The starting design is a 69-residue minibinder that lays two helices against a VapC family toxin, from a type II toxin-antitoxin system of a Candidatus Woesearchaeota archaeon.

Target: MNEYFFDTFALVEINRGNPSYLKYKTSKFVTTLLNLMEFYNVLLREFDLVRSSSEFDFYLGGCVEITPEVIKEAVEFRIRINRNSKFRISYVDAIGYVISQALGIKFLTGDEAFRNIENVEFVK

Starting design: SDREKLRRLNRIYDRTYAVYQAAFVERNGADGSPGEVKARAQRKLERANRVQTSAFEALNEFKAYLASQ

Computed backbone of the complex, before any changes:
């Protein structure tokens, strides 16, 4: 069973029923509370509080800790990408990417900023 | 009525999502179990995913219909 880091883009697309993301619903996943924070904002636009909370709580089982070392590396990575690309990535994206590298799993996203970055499972 | 159909589709979505969630947890808990146990949990998860996906599509299709009225 393959394992992926689900970034906020992936969580949103799964929730919206994007057929390209269907196969990831049966994969193992990792994410962070920061990704879930962003995702919950989307859930509340689409569902009532009860359903939104239930879907948020499901993904809690895949959350991993964000360490100080990850934060430092993520900030450095973000600076490099934003300096060298027309695309801008958020702190949350950078943290998730660095975690995916540390865990040896692919970073699942459809964000164009990541299309040509190594270790990315790019899906639209 | 449209309102009754919407309530029914929402109940089906919630029920099928709960089944999918439980099947997902069961499949993850089957890591390290004998292959037969793991394979059964995998098939259960895949079935629950298909059912939940179908319920979600039906709900969204009906919501889109209502928004177009």
């Amino acid at each position: 069973m393959n394992e992926y880091f689900f970034d906020t883009f992936a969580l949103v697309e799964i929730n919206r029923g994007n057929p390209s993301y269907l196969k990831y619903k049966t994969s193992k996943f990792v994410t962070t509370l920061l990704n879930l924070m962003e995702f919950y904002n989307v859930l509340l636009r689409e569902f009532d509080l009860v359903r939104s909370s239930s879907e948020f709580d499901f993904y809690l089982g895949g959350c991993v800790e964000i360490t100080p070392e990850v934060i430092k590396e993520a900030v450095e990575f973000r600076i490099r990408i934003n300096r060298n690309s027309k695309f801008r990535i958020s702190y949350v994206d950078a943290i998730g990417y660095v975690i995916s590298q540390a865990l040896g799993i692919k970073f699942l996203t459809g964000d164009e900023a990541f299309r040509n970055i190594e270790n990315v499972e790019f899906v639209k | 009525s449209d309102r009754e159909k919407l309530r029914r589709l929402n109940r089906i979505y919630d029920r099928t999502y709960a089944v999918y969630q439980a099947a997902f947890v069961e499949r993850n808990g089957a890591d390290g179990s004998p292959g037969e146990v793991k394979a059964r949990a995998q098939r259960k998860l895949e079935r629950a995913n298909r059912v939940q996906t179908s319920a979600f599509e039906a709900l969204n299709e009906f919501k889109a219909y209502l928004a177009s009225q």

The binder's first helix runs past the target's charged R51 and E55 and rests aromatic side chains on target F29 and F58. Its second helix covers target K25 and T26 and reaches target N15, R16 and G17. Every structure and binding outcome here is computed, and none is measured. Each mutant is built on the working design, the best so far.

Problem: Binder Y17 lies against target E55. What does Y17->R do?

Solution: The mutant is predicted to bind better and becomes the working design. R17 forms a salt bridge with E55, which probably outweighs its closeness to the target's positive K25. Binder Q21 replaces Y13 in hydrogen bonding to E55.

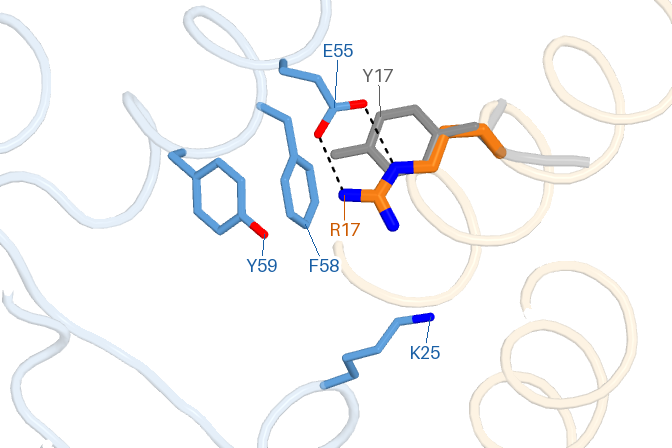
Y17->R, with the old side chain gray, the new one orange, and target K25, E55, F58 and Y59 blue. Throughout, dashed lines are the polar contacts of just the one model drawn; the description keeps to bonds found in a majority of the models.

Problem: Binder F24 rests on target F29 and F58, while binder N49 hydrogen bonds to target K25 and touches T26. How do F24->I and N49->Y fare together?

Solution: They fall far behind in the prediction. The binder sits differently, with I24 against target E73 and Y49 against target V70, A102 and L103. The original site may not accommodate the pair.

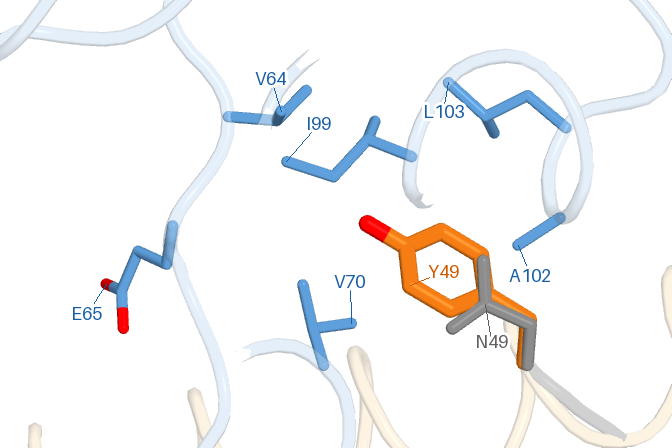
N49->Y, with the old binder laid onto the new pose, near target V70, A102 and L103.

Problem: Binder R17 pairs with target E55, and binder L59 grazes target R51. What follows from R17->K with L59->F?

Solution: The mutant underperforms badly in silico. K17 keeps the salt bridge and F59 still only grazes R51, but binder Q21 loses its hydrogen bond to E55. These small changes do not readily explain so large a drop.

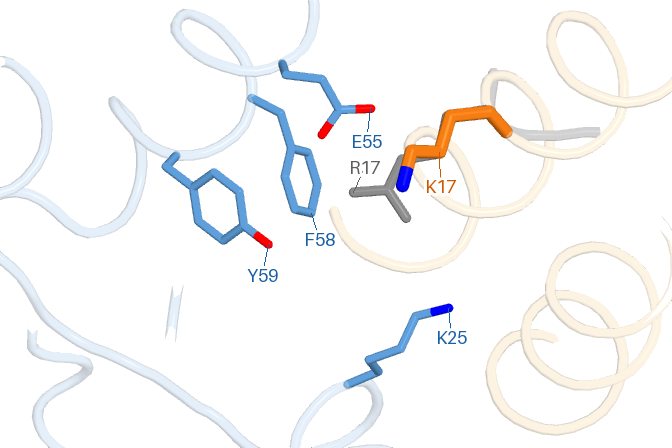
R17->K beside target K25, E55, F58 and Y59.

Problem: Binder N49 contacts target K25 and T26, and binder F56 covers target N15, R16 and G17. What about N49->K with F56->L?

Solution: Binding is much less likely, by the model. The pose changes, placing K49 against target L60 and G61 and leaving L56 without a lasting partner. Repulsion between K49 and target K25 may contribute.

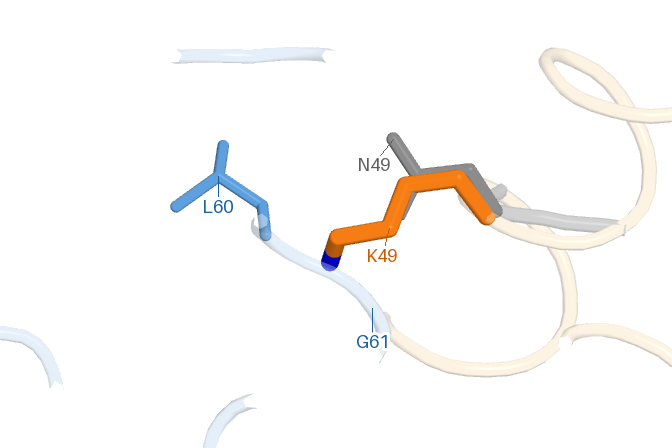
N49->K, with the old binder laid onto the new pose, near target L60 and G61.

Problem: Binder Y13 leans on target R51. How does Y13->K turn out?

Solution: The swap is predicted to be very damaging. No reliable placement of the binder emerges, so there are no new contacts to read. Plausibly, a ring suits the neighboring arginine better than another positive charge does.

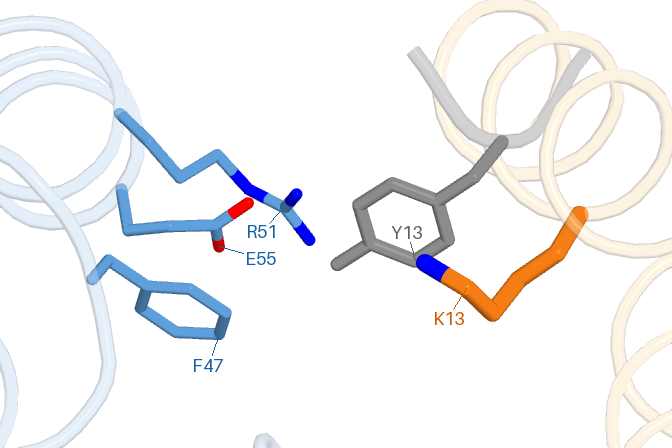
Y13->K with target F47, R51 and E55.

Problem: Binder Q21 hydrogen bonds to target E55 and touches F58, while binder F56 lies over target N15 to G17. What do Q21->K and F56->N bring?

Solution: This mutant comes out ahead in the prediction, and both swaps join the working design. K21 stays against F58, forms a salt bridge with E55, and hydrogen bonds to the side chain and backbone of target S54. N56 makes little contact, but binder N60 now bonds to the backbone of target R16. Either region could supply the gain.

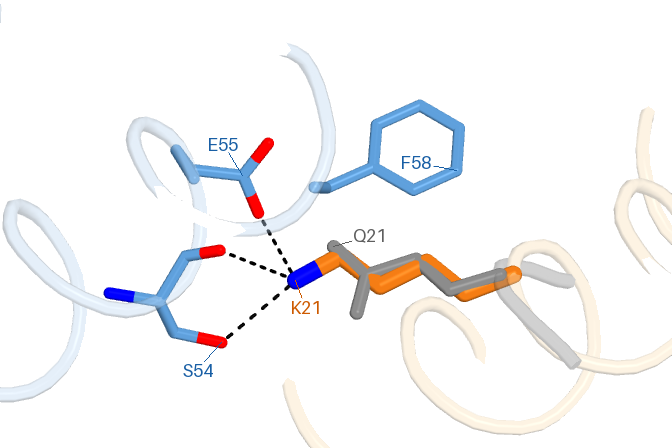
Q21->K among target S54, E55 and F58.

Problem: Binder N10 hydrogen bonds to target R51. Binder Y20 touches target K25 and F58 and bonds to the K25 backbone. What happens with N10->H and Y20->W?

Solution: Predicted binding is far worse. Both new rings touch the same partners, but neither keeps the hydrogen bond. Losing tyrosine's hydroxyl, asparagine's amide or both is the likely cost.

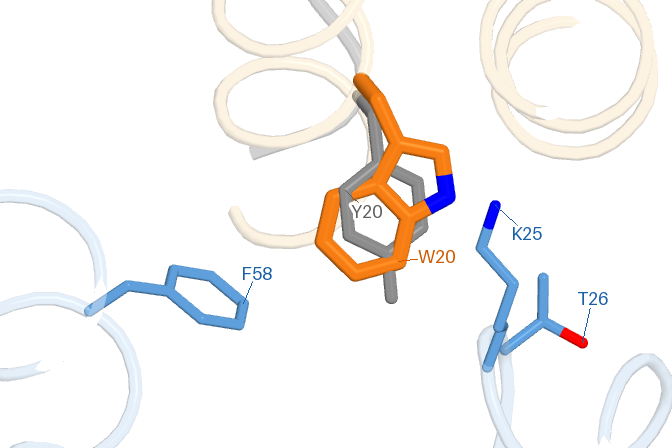
Y20->W against target K25, T26 and F58.

Problem: Binder F24 contacts target F29 and F58, and binder N56 skims target N15 to G17. How does F24->I with N56->W compare?

Solution: It underperforms in silico. I24 reaches only F58, while binder R27 gains contacts with target T26, S27 and K28. W56 settles on target R16 and G17, and binder N60 loses its backbone bond to R16, perhaps because the bulky ring intrudes.

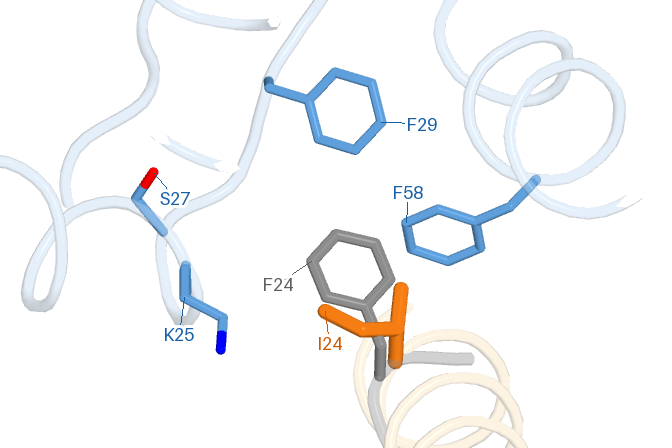
F24->I near target K25, S27, F29 and F58.

Problem: Binder F24 spans target F29 and F58. What does F24->V do alone?

Solution: The swap is predicted to be tolerated, with about the same result, and the working design keeps F24. Valine loses F29, but binder R27 bonds to the backbone of target T26 and S27 and touches K28, which may compensate.

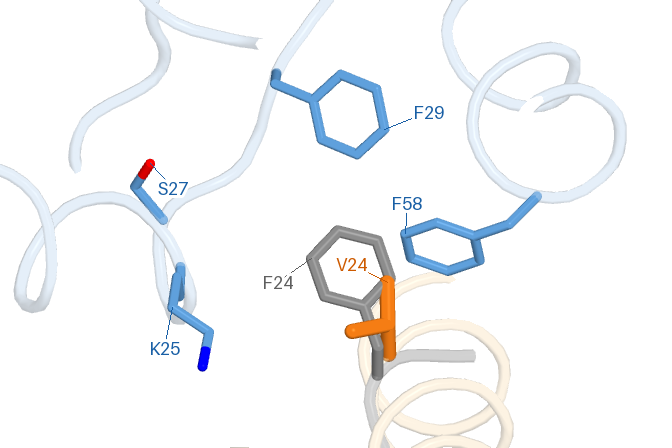
F24->V near target K25, S27, F29 and F58.

Problem: Binder N56 only brushes target N15, R16 and G17. What comes of N56->K?

Solution: The mutant comes out far behind in the prediction. K56 bonds to the N15 backbone and lies against R16, yet binder Y13 leaves target R51 and binder N49 loses its hydrogen bond to target K25. Fitting lysine beside a positive arginine may shift the wider interface.

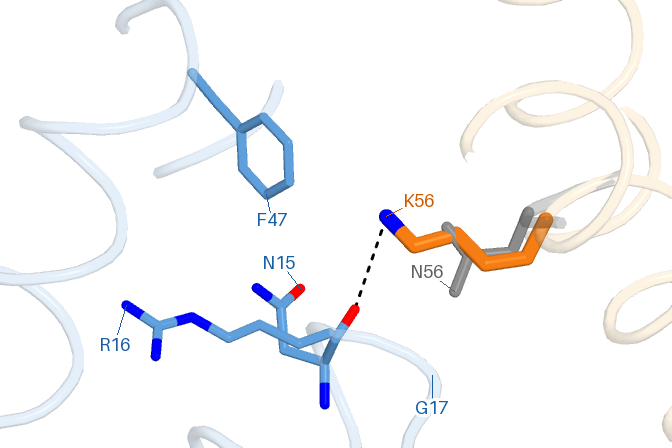
N56->K with target N15, R16, G17 and F47.

Problem: Binder N10 and Q52 hydrogen bond to target R51 and K25, respectively. What is the effect of N10->T with Q52->V?

Solution: The pair is predicted to bind far worse. T10 has no stable contact, and V52 hardly reaches K25. Binder K21 and N60 also lose their bonds to the target backbone. The shorter side chains probably cannot span the gaps that the amides bridge.

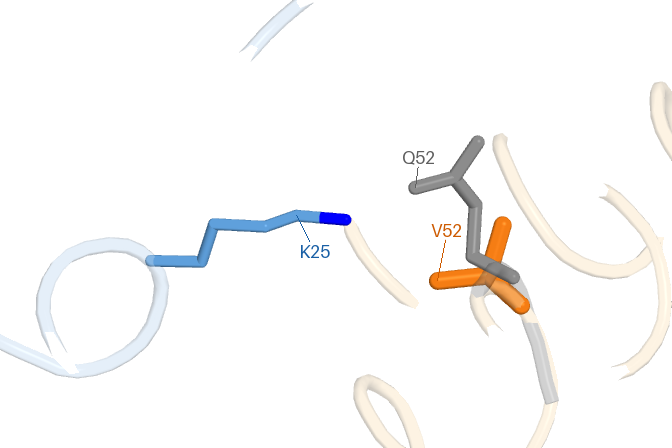
Q52->V beside target K25.

Problem: Binder D14 forms a salt bridge with target R51. How does D14->S fare?

Solution: By the model, this mutant is much less likely to bind. S14 finds no steady partner, and R51 hydrogen bonds to binder Y13 instead of N10. The aspartate's negative charge seems to hold this arginine in position.

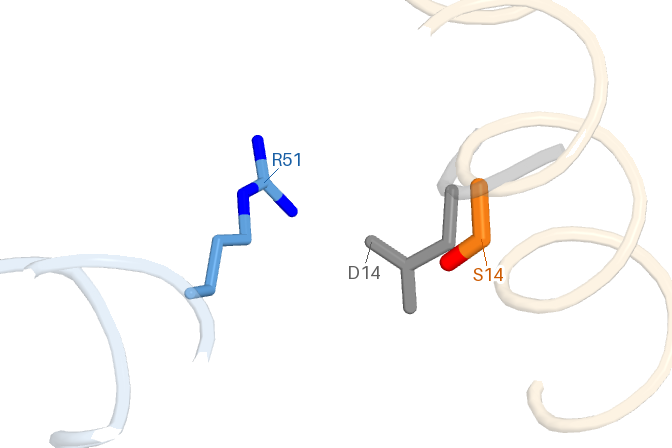
D14->S beside target R51.

Problem: In the working design, binder R17 pairs with target E55, sits near K25 and now also hydrogen bonds to target Y59. What does R17->K do by itself?

Solution: It is predicted to bind worse. Lysine keeps the salt bridge but loses the bond to Y59, suggesting that arginine's longer reach and broad, hydrogen-bonding tip matter in addition to its charge.

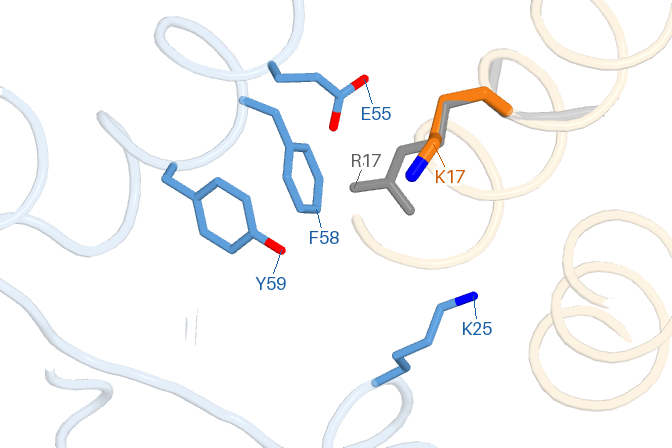
R17->K with target K25, E55, F58 and Y59.

Problem: Binder L45 rests against target T26. What about L45->M?

Solution: The prediction is essentially unchanged, so L45 stays. Methionine keeps T26 and also reaches target M1, but that contact at the end of the chain apparently adds little.

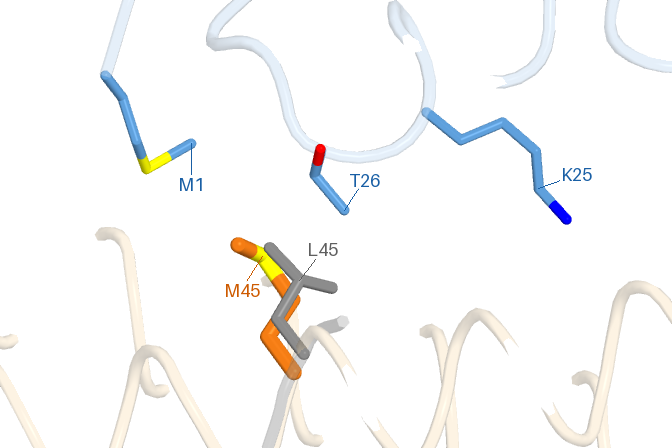
L45->M near target M1, K25 and T26.

Problem: Binder R17 engages target E55 and Y59, close to K25. How does the neutral swap R17->Q compare?

Solution: It underperforms by a wide margin in silico. Q17 touches and hydrogen bonds to E55, but the salt bridge and the Y59 bond are gone. Any relief from repulsion by K25 seems too small to repay those losses.

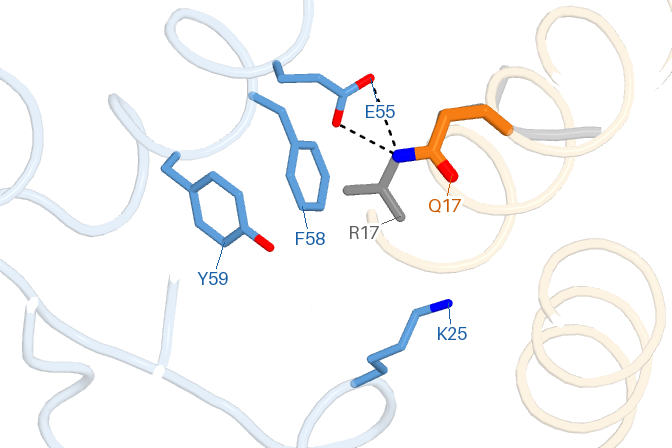
R17->Q with target K25, E55, F58 and Y59.

Problem: Binder N49 lies against target K25 and T26, hydrogen bonding to the lysine. What happens with N49->K alone?

Solution: The swap is predicted to be severely damaging, and the model cannot place the binder with confidence. A longer, positive side chain probably repels K25 where the compact amide accepts a bond from it.

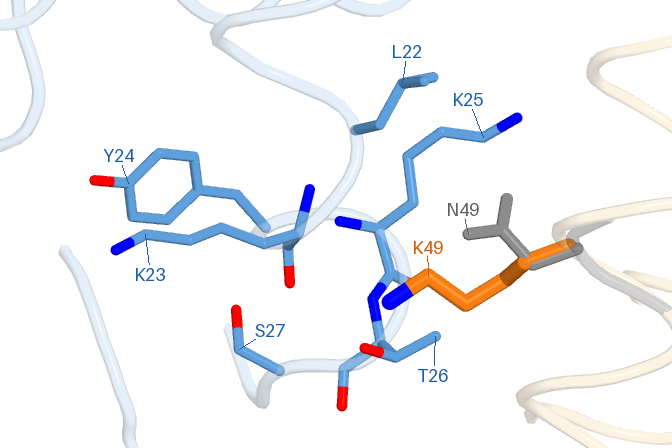
N49->K, with the mutant laid onto the earlier design's pose, beside target L22 through S27.

Problem: Binder N10 bonds to target R51, and binder K21 engages target S54, E55 and F58. What do N10->D and K21->Q do together?

Solution: They land far behind in the prediction. D10 gains a salt bridge with R51. Q21 still touches F58 and hydrogen bonds to E55, but gives up the charge pairing and the S54 bonds. That loss may dominate, though D10 could share the responsibility.

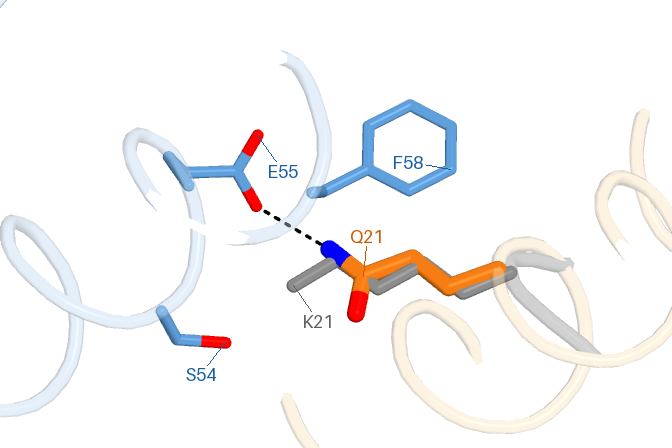
K21->Q among target S54, E55 and F58.

Problem: Binder R17 bonds to target E55 and Y59, with positive K25 nearby. What does reversing its charge by R17->E do?

Solution: Binding becomes far less likely, by the model. E17 sits near the negative E55 and pairs with target R51, which loses its contacts with binder N10, Y13 and D14. The new salt bridge appears to come at the expense of an existing network.

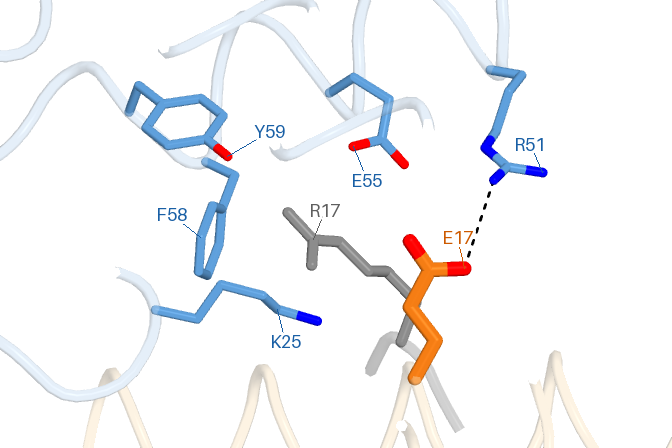
R17->E with target K25, R51, E55, F58 and Y59.

Problem: Binder R17 contacts target E55 and Y59, while binder L59 scarcely meets target R51. How do R17->M and L59->E turn out?

Solution: The mutant is predicted to bind much worse. E59 forms a salt bridge with R51, but M17 makes only faint contact with E55. The added charge pair probably cannot replace what arginine provides.

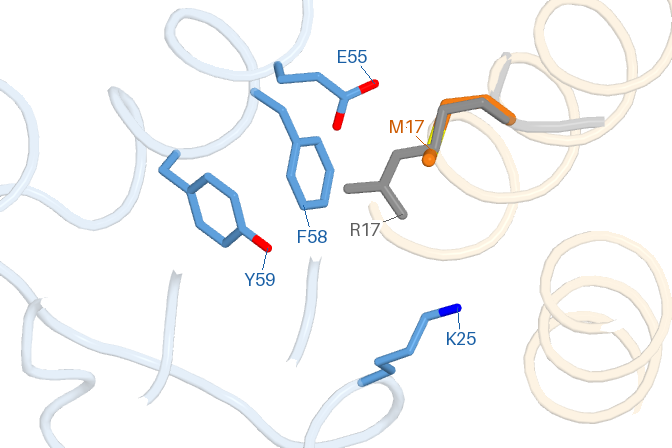
R17->M with target K25, E55, F58 and Y59.

The best design overall carries Y17->R, Q21->K and F56->N. It comes out far ahead of the start in the prediction, with a confidently modelled interface.

Final design: SDREKLRRLNRIYDRTRAVYKAAFVERNGADGSPGEVKARAQRKLERANRVQTSANEALNEFKAYLASQ

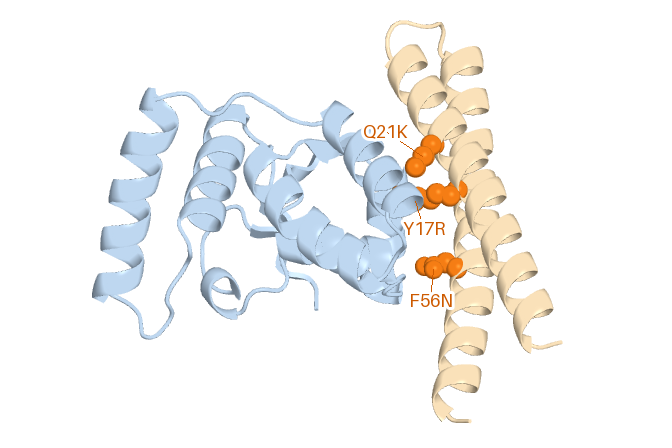
The final complex, with the target pale blue, the binder pale orange and the side chains changed from the start as orange spheres.

The predictions favor a binder that meets target E55 with positive side chains. Arginine is preferred at binder position 17, where it also reaches target Y59. Lysine at 21 adds bonds to target S54, although its effect is never isolated. Target R51 is best served by the binder's acidic D14, aromatic Y13 and polar N10. Target K25 suits neutral hydrogen-bonding partners, here binder Y20, N49 and Q52.

Hydrophobic contacts allow some freedom, with valine tolerated at binder position 24 and methionine at 45. At 56, small, polar asparagine is favored over tryptophan or lysine. The predictions argue against lysine at binder 13 or 49, where it faces a positive target residue, and against giving up an established polar network to gain a salt bridge elsewhere.